Side-chain swaps in a nanobody modelled against an AsnC family regulator

The target was an AsnC family transcriptional regulator from Pseudomonadota, or possibly one domain of it.

Target sequence: MANATLADHVGLSPSACLRRVAKLRESGVIRKTVAVIDPALVGRPLTAVINLEFHRHGNRYRQDFIKKVRTLEAVRQCYLVTGEVTGVLVLHMRDMAEYTALCETLFDADDNIVWYRTYIATEILKDEVGVAL

Starting nanobody, numbered sequentially along the chain: QVQLQESGGGLVQPGGSLRLSCAASGSISDDSEMGWYRQTPGNQRELVATITSEGITNYADSLKGRFTISRENAENTVYLQMNSLKPEDTAIYYCKYEEELADFAVRNYWGQGTQVTVSS

Predicted starting complex, target first:
């Protein structure tokens, strides 16, 4: 998004918008700028949400899992959450074969995962990255 | 609700063979997958082989042709025949029972592990 367009959306002059954006980047509020892309148009039409439960709590027991989640491109979001489940993942994949391979990589060998449940998205009604300003 | 009892591990010379077995008991599902994983110190468990109740097998690519998994459904027992053993096959071998629940839910059960040591 061009600065002038952003300035108009937030009601600032272009120069004020530039200074504010620079301050947000310096403070770490803006971490990166990304394009929002329809996964289906880039050959990743299969979207899944996966809930899981860990046996042992605390990050020291899931370092390999965290490393895998951070490096696998198909894993778009991963949250540690409160409640009956411990983690929630959002995946964008090419097909069910990739889904099976990801489950083998992420879950099936990990003795700290009690169970996981997959929800295949039949339709994506909203998929926004970032926060509204 | 599922208990796994492993046996057959031990010490063997390079080039030798071992046969591991794992018996599952308790609330056994008709649609289950059983398999073997192995683990060396400092590493996560790695797939060795799996077999479905229908007899469909899957093997780790690196173990191609040396290991054979089989299953006896009447006794809910899975076997791993390990041939041409090498020192790098030294590990704790774990039996896994994987149960598919409704709606794409998967629940895992693990055995206690059996040590396989291949040394000259």
């Amino acid at each position: 998004m061009a600065n002038a367009t952003l300035a108009d959306h937030v009601g600032l002059s272009p120069s004020a918008c530039l200074r504010r954006v620079a301050k947000l980047r310096e403070s770490g509020v803006i971490r990166k700028t990304v394009a929002v892309i329809d996964p289906a148009l880039v050959g990743r039409p299969l979207t899944a949400v996966i809930n899981l439960e860990f046996h042992r709590h605390g990050n020291r027991y899931r370092q390999d899992f965290i490393k895998k989640v951070r490096t696998l491109e198909a894993v778009r979001q991963c949250y540690l959450v409160t409640g009956e489940v411990t983690g929630v993942l959002v995946l964008h994949m090419r097909d069910m074969a990739e889904y099976t391979a990801l489950c083998e990589t992420l879950f099936d060998a990990d003795d700290n995962i009690v169970w996981y449940r997959t929800y295949i998205a039949t339709e994506i009604l909203k998929d926004e990255v970032g926060v509204a300003l | 609700q599922v208990q796994l009892q492993e046996s057959g591990g031990g010490l063997v010379q390079p080039g030798g063979s071992l046969r591991l077995s794992c018996a599952a008991s308790g609330s056994i599902s008709d649609d289950s997958e059983m398999g073997w994983y192995r683990q060396t110190p400092g590493n996560q468990r790695e797939l060795v082989a799996t077999i479905t109740s229908e007899g469909i097998t899957n093997y780790a690519d690196s173990l191609k042709g040396r290991f054979t998994i089989s299953r006896e459904n009447a006794e809910n027992t899975v076997y791993l025949q390990m041939n041409s053993l090498k020192p790098e096959d030294t590990a704790i071998y774990y039996c896994k029972y994987e149960e598919e629940l409704a709606d794409f839910a998967v629940r895992n059960y693990w055995g206690q592990g059996t040590q396989v040591t291949v040394s000259s």

All structures were predicted, and every outcome rests on a computed score of the interface, not on a measurement.

Round 1 combined N58→F in the binder's CDR2 with A105→N in CDR3, and predicted binding was much weaker. Binder N58 had only grazed target E104, while A105 had rested against target R117. The variant had no reliable pose, so neither swap could be singled out. The starting nanobody remained the working design.

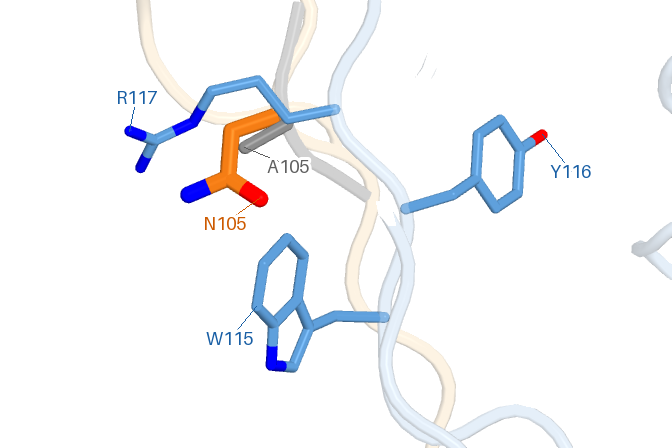
A105→N beside target W115, Y116 and R117, with the old side chain gray, the new one orange and target residues blue. Each close-up shows one of several predicted models, with close polar atoms joined by dashes; only those that persist from model to model count as bonds in the text.

Round 2 tested R107→W in CDR3, which was far inferior by the score. The arginine had lain against target W115, but with tryptophan the complex could not be modelled confidently. A long, flexible cation may suit that aromatic face better than a second rigid ring.

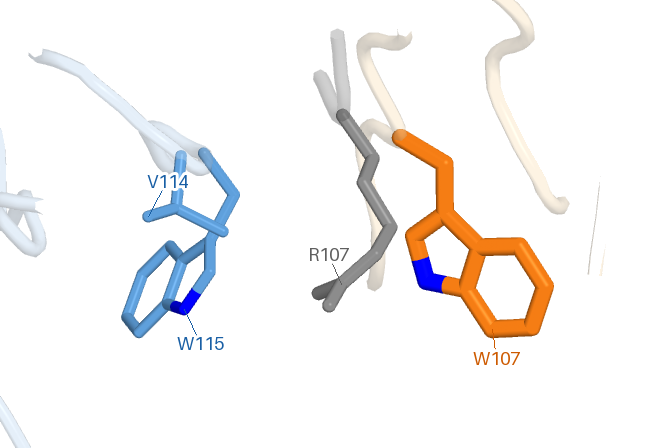
R107→W near target V114 and W115, with the variant laid onto the earlier pose.

In round 3, N58→D and the CDR3 swap V106→K left predicted binding about the same, and were not kept. D58 made no lasting contact. Like the valine, K106 packed against target Y116 and formed a backbone hydrogen bond with it, the lysine's carbon chain presumably standing in for the hydrophobic group.

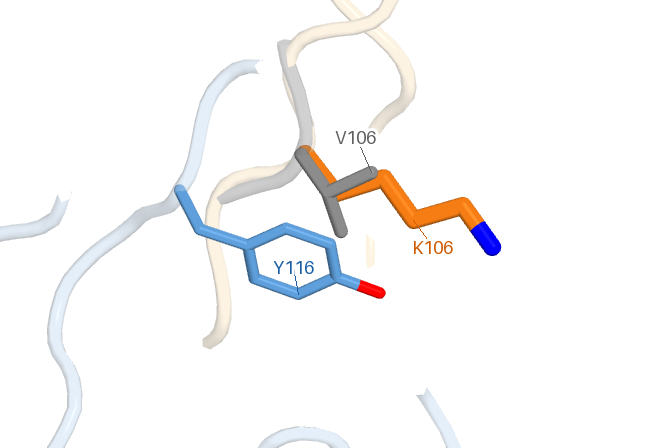
V106→K beside target Y116.

V106→D alone, in round 4, made predicted binding much weaker. The valine's contacts with target Y116 gave way to an uncertain pose. A short, charged carboxylate is costly to remove from water and probably made a poor neighbor for the ring.

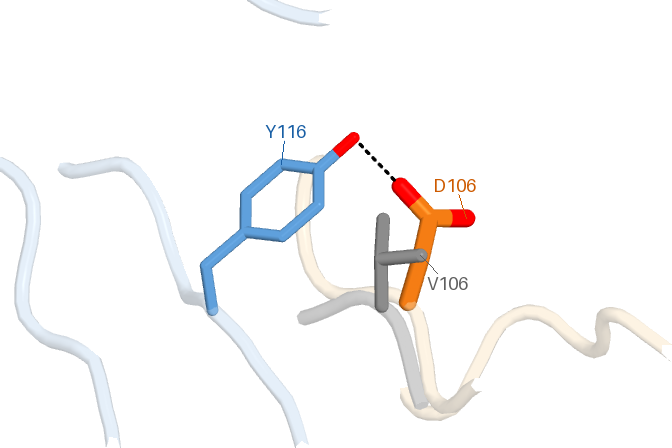
V106→D beside target Y116.

Round 5 paired F104→L with N108→H, both in CDR3, and predicted binding was stronger. L104 preserved the phenylalanine's packing and backbone hydrogen bond with target T118. H108 kept the backbone bond to target V114, and exchanged the asparagine's bond to the backbone of target I113 for packing against target F107. That ring contact may have helped, although the swaps were not separated. Both entered the working design.

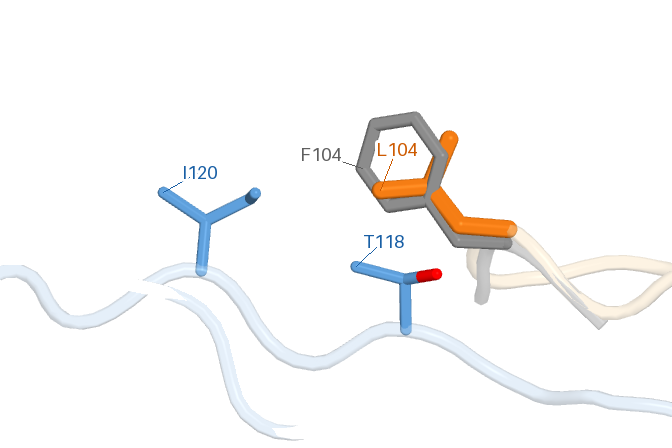
F104→L near target T118 and I120.

Round 6 introduced L104→T, which was inferior by the score. The threonine hydrogen-bonded to the backbone of target T118 but no longer packed against that residue, and a new contact between binder H108 and target Y116 did not compensate. The position appeared to need more hydrophobic surface than threonine offers.

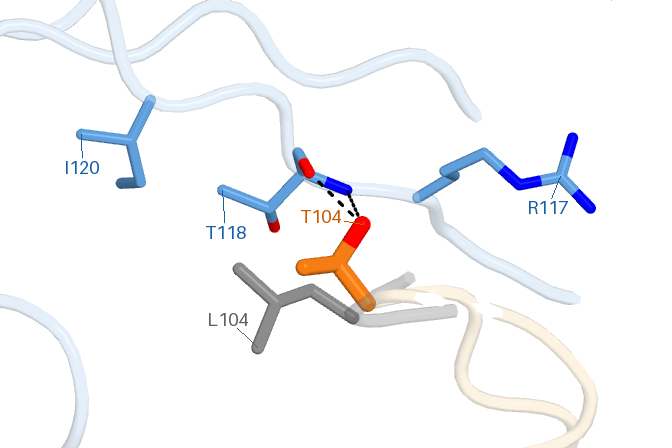
L104→T near target R117, T118 and I120.

With V106→Y in round 7, predicted binding grew stronger. The tyrosine retained the backbone bond and packing with target Y116, while binder L104 gained contacts with the target's helical residues M96 and Y99 and another hydrogen bond to T118. The aromatic ring may therefore have helped seat the neighboring part of the loop. Y106 joined the working design.

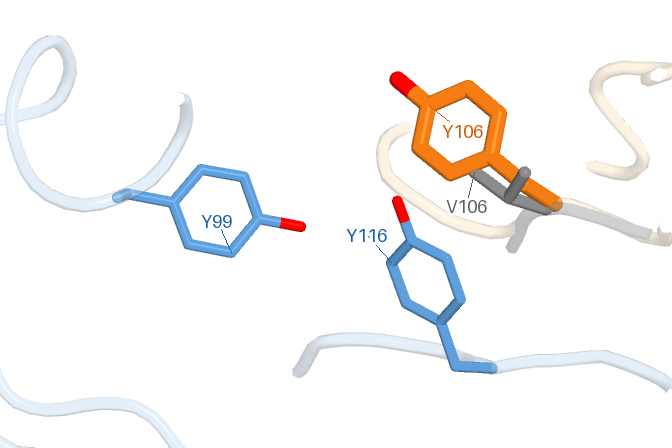
V106→Y near target Y99 and Y116.

Round 8 made two CDR3 swaps, E98→Q and Y106→L, and the result was far inferior by the score. Glutamine removed a negative charge close to target D108, which it only brushed. L106 still engaged target Y116, but binder L104 lost its contacts with M96 and Y99 and its extra bond to T118. These were the gains that had arrived with tyrosine, which suggested that its removal was the costlier change.

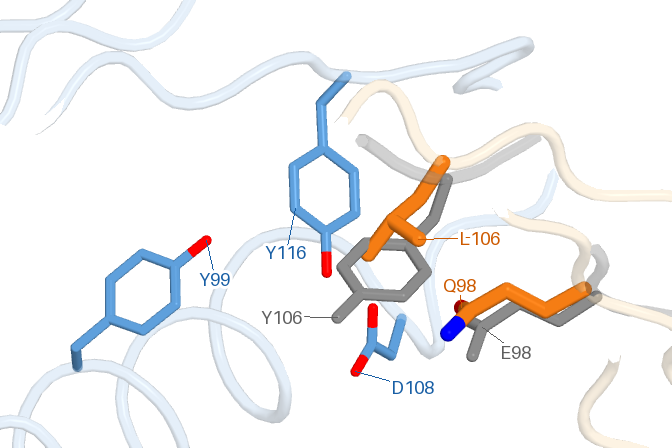
Y106→L and E98→Q with target Y99, D108 and Y116.

L101→N and A105→G, both in CDR3, gave much weaker predicted binding in round 9. The leucine had skimmed target R117 and the alanine had packed against it, whereas the variant lacked a dependable pose. Glycine removes a methyl group and loosens the backbone, but its effect could not be separated from that of N101.

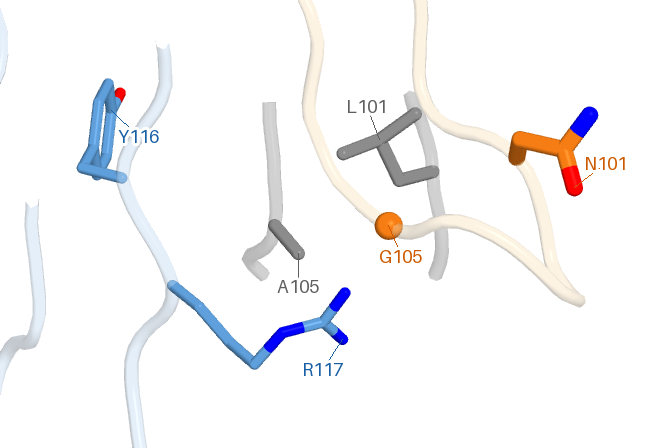
A105→G and L101→N near target Y116 and R117, with the variant laid onto the earlier pose.

In round 10, L101→A with H108→T was far inferior by the score. No trustworthy pose emerged. The histidine had packed against target F107 and Y116, so losing its ring plausibly mattered more than shortening a leucine that hardly met R117, although the pair left this unresolved.

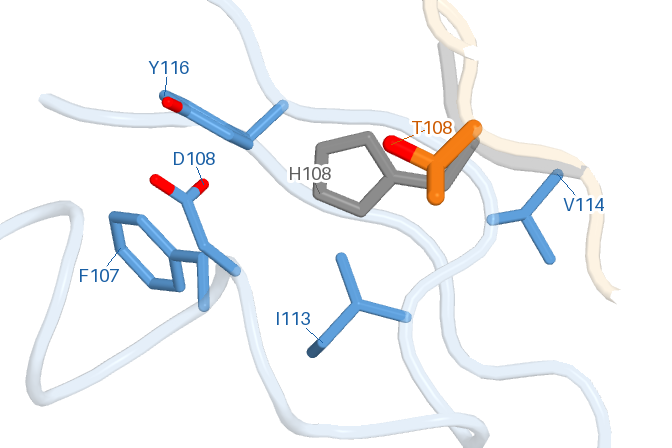
H108→T among target F107, D108, I113, V114 and Y116, with the variant laid onto the earlier pose.

Round 11 brought together L104→F and Y106→N, and predicted binding was much weaker. Both residues kept their backbone pairing and packing, with target T118 and Y116 respectively, but F104 lacked the leucine's contacts with target M96, Y99 and I120. Backbone pairing alone seemed insufficient to sustain the score.

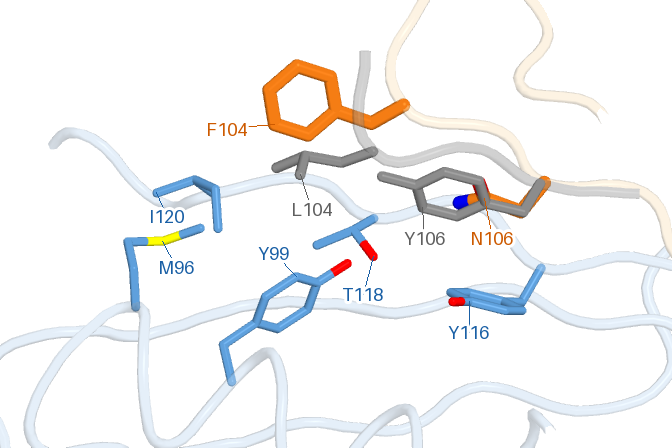
L104→F and Y106→N with target M96, Y99, Y116, T118 and I120.

The swaps of round 12, Y106→I and H108→Y, were inferior by the score. Binder Y108 added packing against target D108 and I113 and a hydrogen bond to D108, and I106 still engaged Y116. However, binder L104 lost target M96 and its extra bond to T118, and framework W110 lost target A109. Gains at one position were apparently outweighed by looser contact elsewhere.

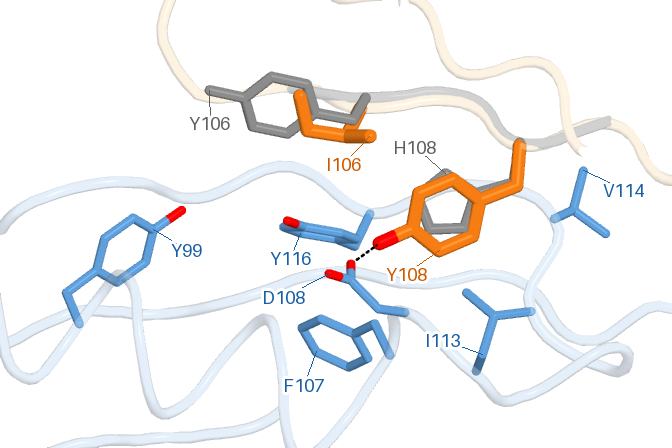
H108→Y and Y106→I with target Y99, F107, D108, I113, V114 and Y116.

Predicted binding was much weaker after A105→I and R107→L in round 13. The alanine had met target R117, and the arginine target V114 and W115, but the variant could not be placed with confidence. Added bulk at binder position 105, loss of the arginine, or both may have been responsible.

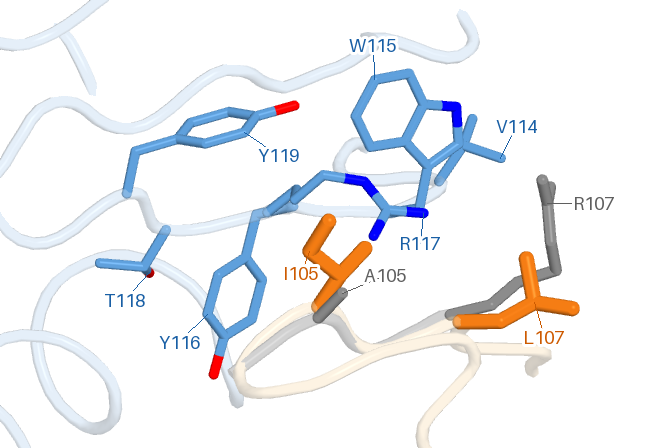
A105→I and R107→L along target V114 to Y119, with the variant laid onto the earlier pose.

Round 14 combined S29→T in CDR1 with E98→Q, and the pair was superior by the score. Neither residue at position 29 made a persistent target contact. Glutamine removed the like charge beside target D108, so relief of repulsion was the likelier, though unisolated, explanation. This also pointed to Y106→L as the liability in round 8. Both swaps passed into the working design.

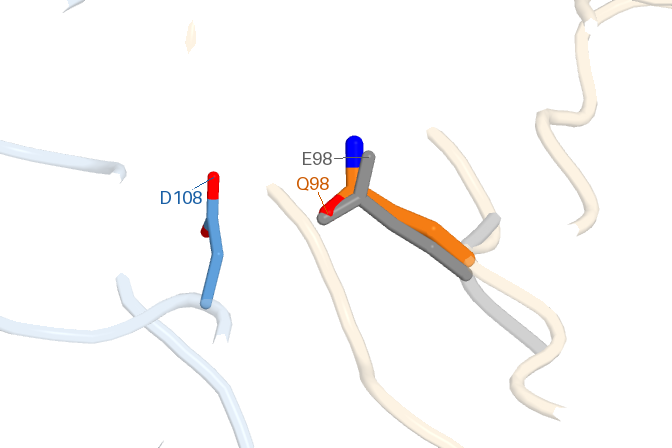
E98→Q beside target D108.

In round 15, L104→I and A105→M made predicted binding much weaker. M105 reached target W115 as well as R117, and binder D103 gained a salt bridge to R117. Yet I104 kept only its pairing and packing with target T118, losing M96, Y99 and I120. Isoleucine's different branching or the methionine's bulk may have displaced the loop.

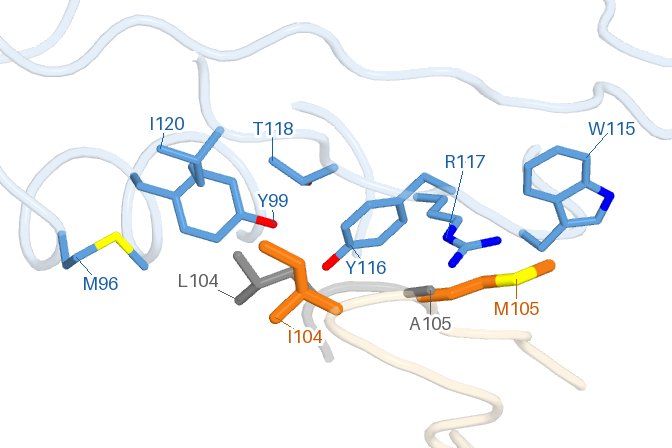
L104→I and A105→M with target M96, Y99, W115 to T118, and I120.

Round 16 tried L101→V with H108→D, a combination inferior by the score. V101 lost the leucine's faint contacts with target W115 and R117. The new aspartate kept the backbone bond to target V114, but gave up packing on F107 and Y116 and sat near the target's own D108, where repulsion would be expected. Binder Q98 gained a hydrogen bond to target D108, while L104 lost M96 and its extra bond to T118.

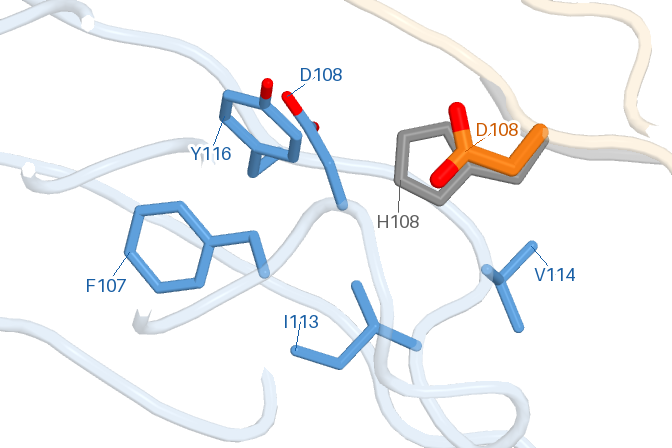
H108→D among target F107, D108, I113, V114 and Y116.

L104→G and Y106→D, in round 17, proved far inferior by the score. D106 still paired and packed with target Y116, but glycine gave up all the leucine's contacts and merely grazed target R117. Binder D103 gained packing, a hydrogen bond and a salt bridge with R117, which apparently could not replace the hydrophobic contacts.

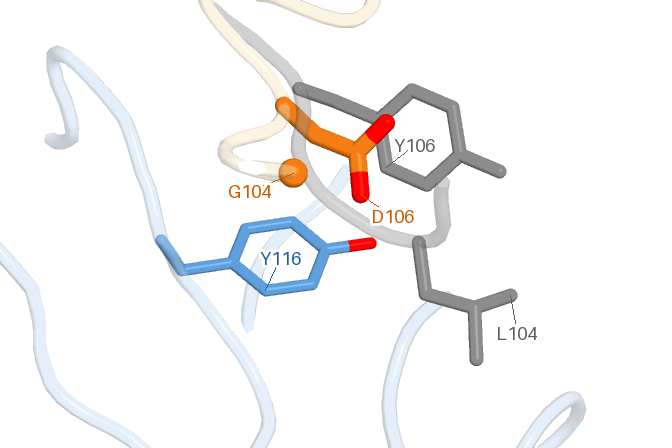
L104→G and Y106→D with target Y116, the old binder laid onto the new pose.

The best design overall was the working design from round 14, carrying S29→T, E98→Q, F104→L, V106→Y and N108→H. Its interface was confidently modelled, and its predicted binding was much stronger than that of the starting nanobody.

Final sequence: QVQLQESGGGLVQPGGSLRLSCAASGSITDDSEMGWYRQTPGNQRELVATITSEGITNYADSLKGRFTISRENAENTVYLQMNSLKPEDTAIYYCKYQEELADLAYRHYWGQGTQVTVSS

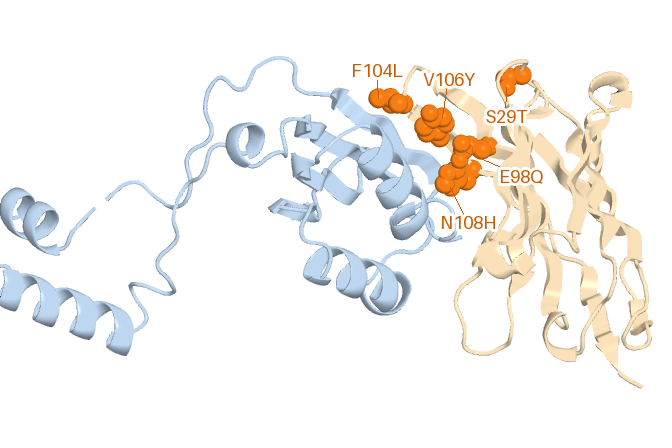
The final complex, with the target pale blue, the binder pale orange and the side chains that differ from the start as orange spheres.

The predictions favored a CDR3 lying along the target's strand, with binder positions 104, 106 and 108 making backbone hydrogen bonds to target T118, Y116 and V114. Their preferred side chains were leucine at 104, reaching target M96, Y99 and I120; tyrosine at 106, against Y116 and apparently supporting the leucine; and histidine at 108, against F107 and Y116. Between them, the predictions favored keeping the small A105 against target R117, although it was only ever changed in pairs, and R107 against W115.

Around the target's acidic loop, neutral Q98 was favored, alongside binder K96 bonding to the backbone of target D108. Unchanged framework residues completed the modelled interface: Y37 against target D108 and A109, W110 against A109 and D111, R45 in a salt bridge with D111, and Q44 bonded to D64 and K68. The predictions disfavored acidic side chains near target D108, aspartate at binder position 106, small or polar residues at 104, tryptophan at 107, and new contacts gained at the expense of the leucine's hydrophobic packing.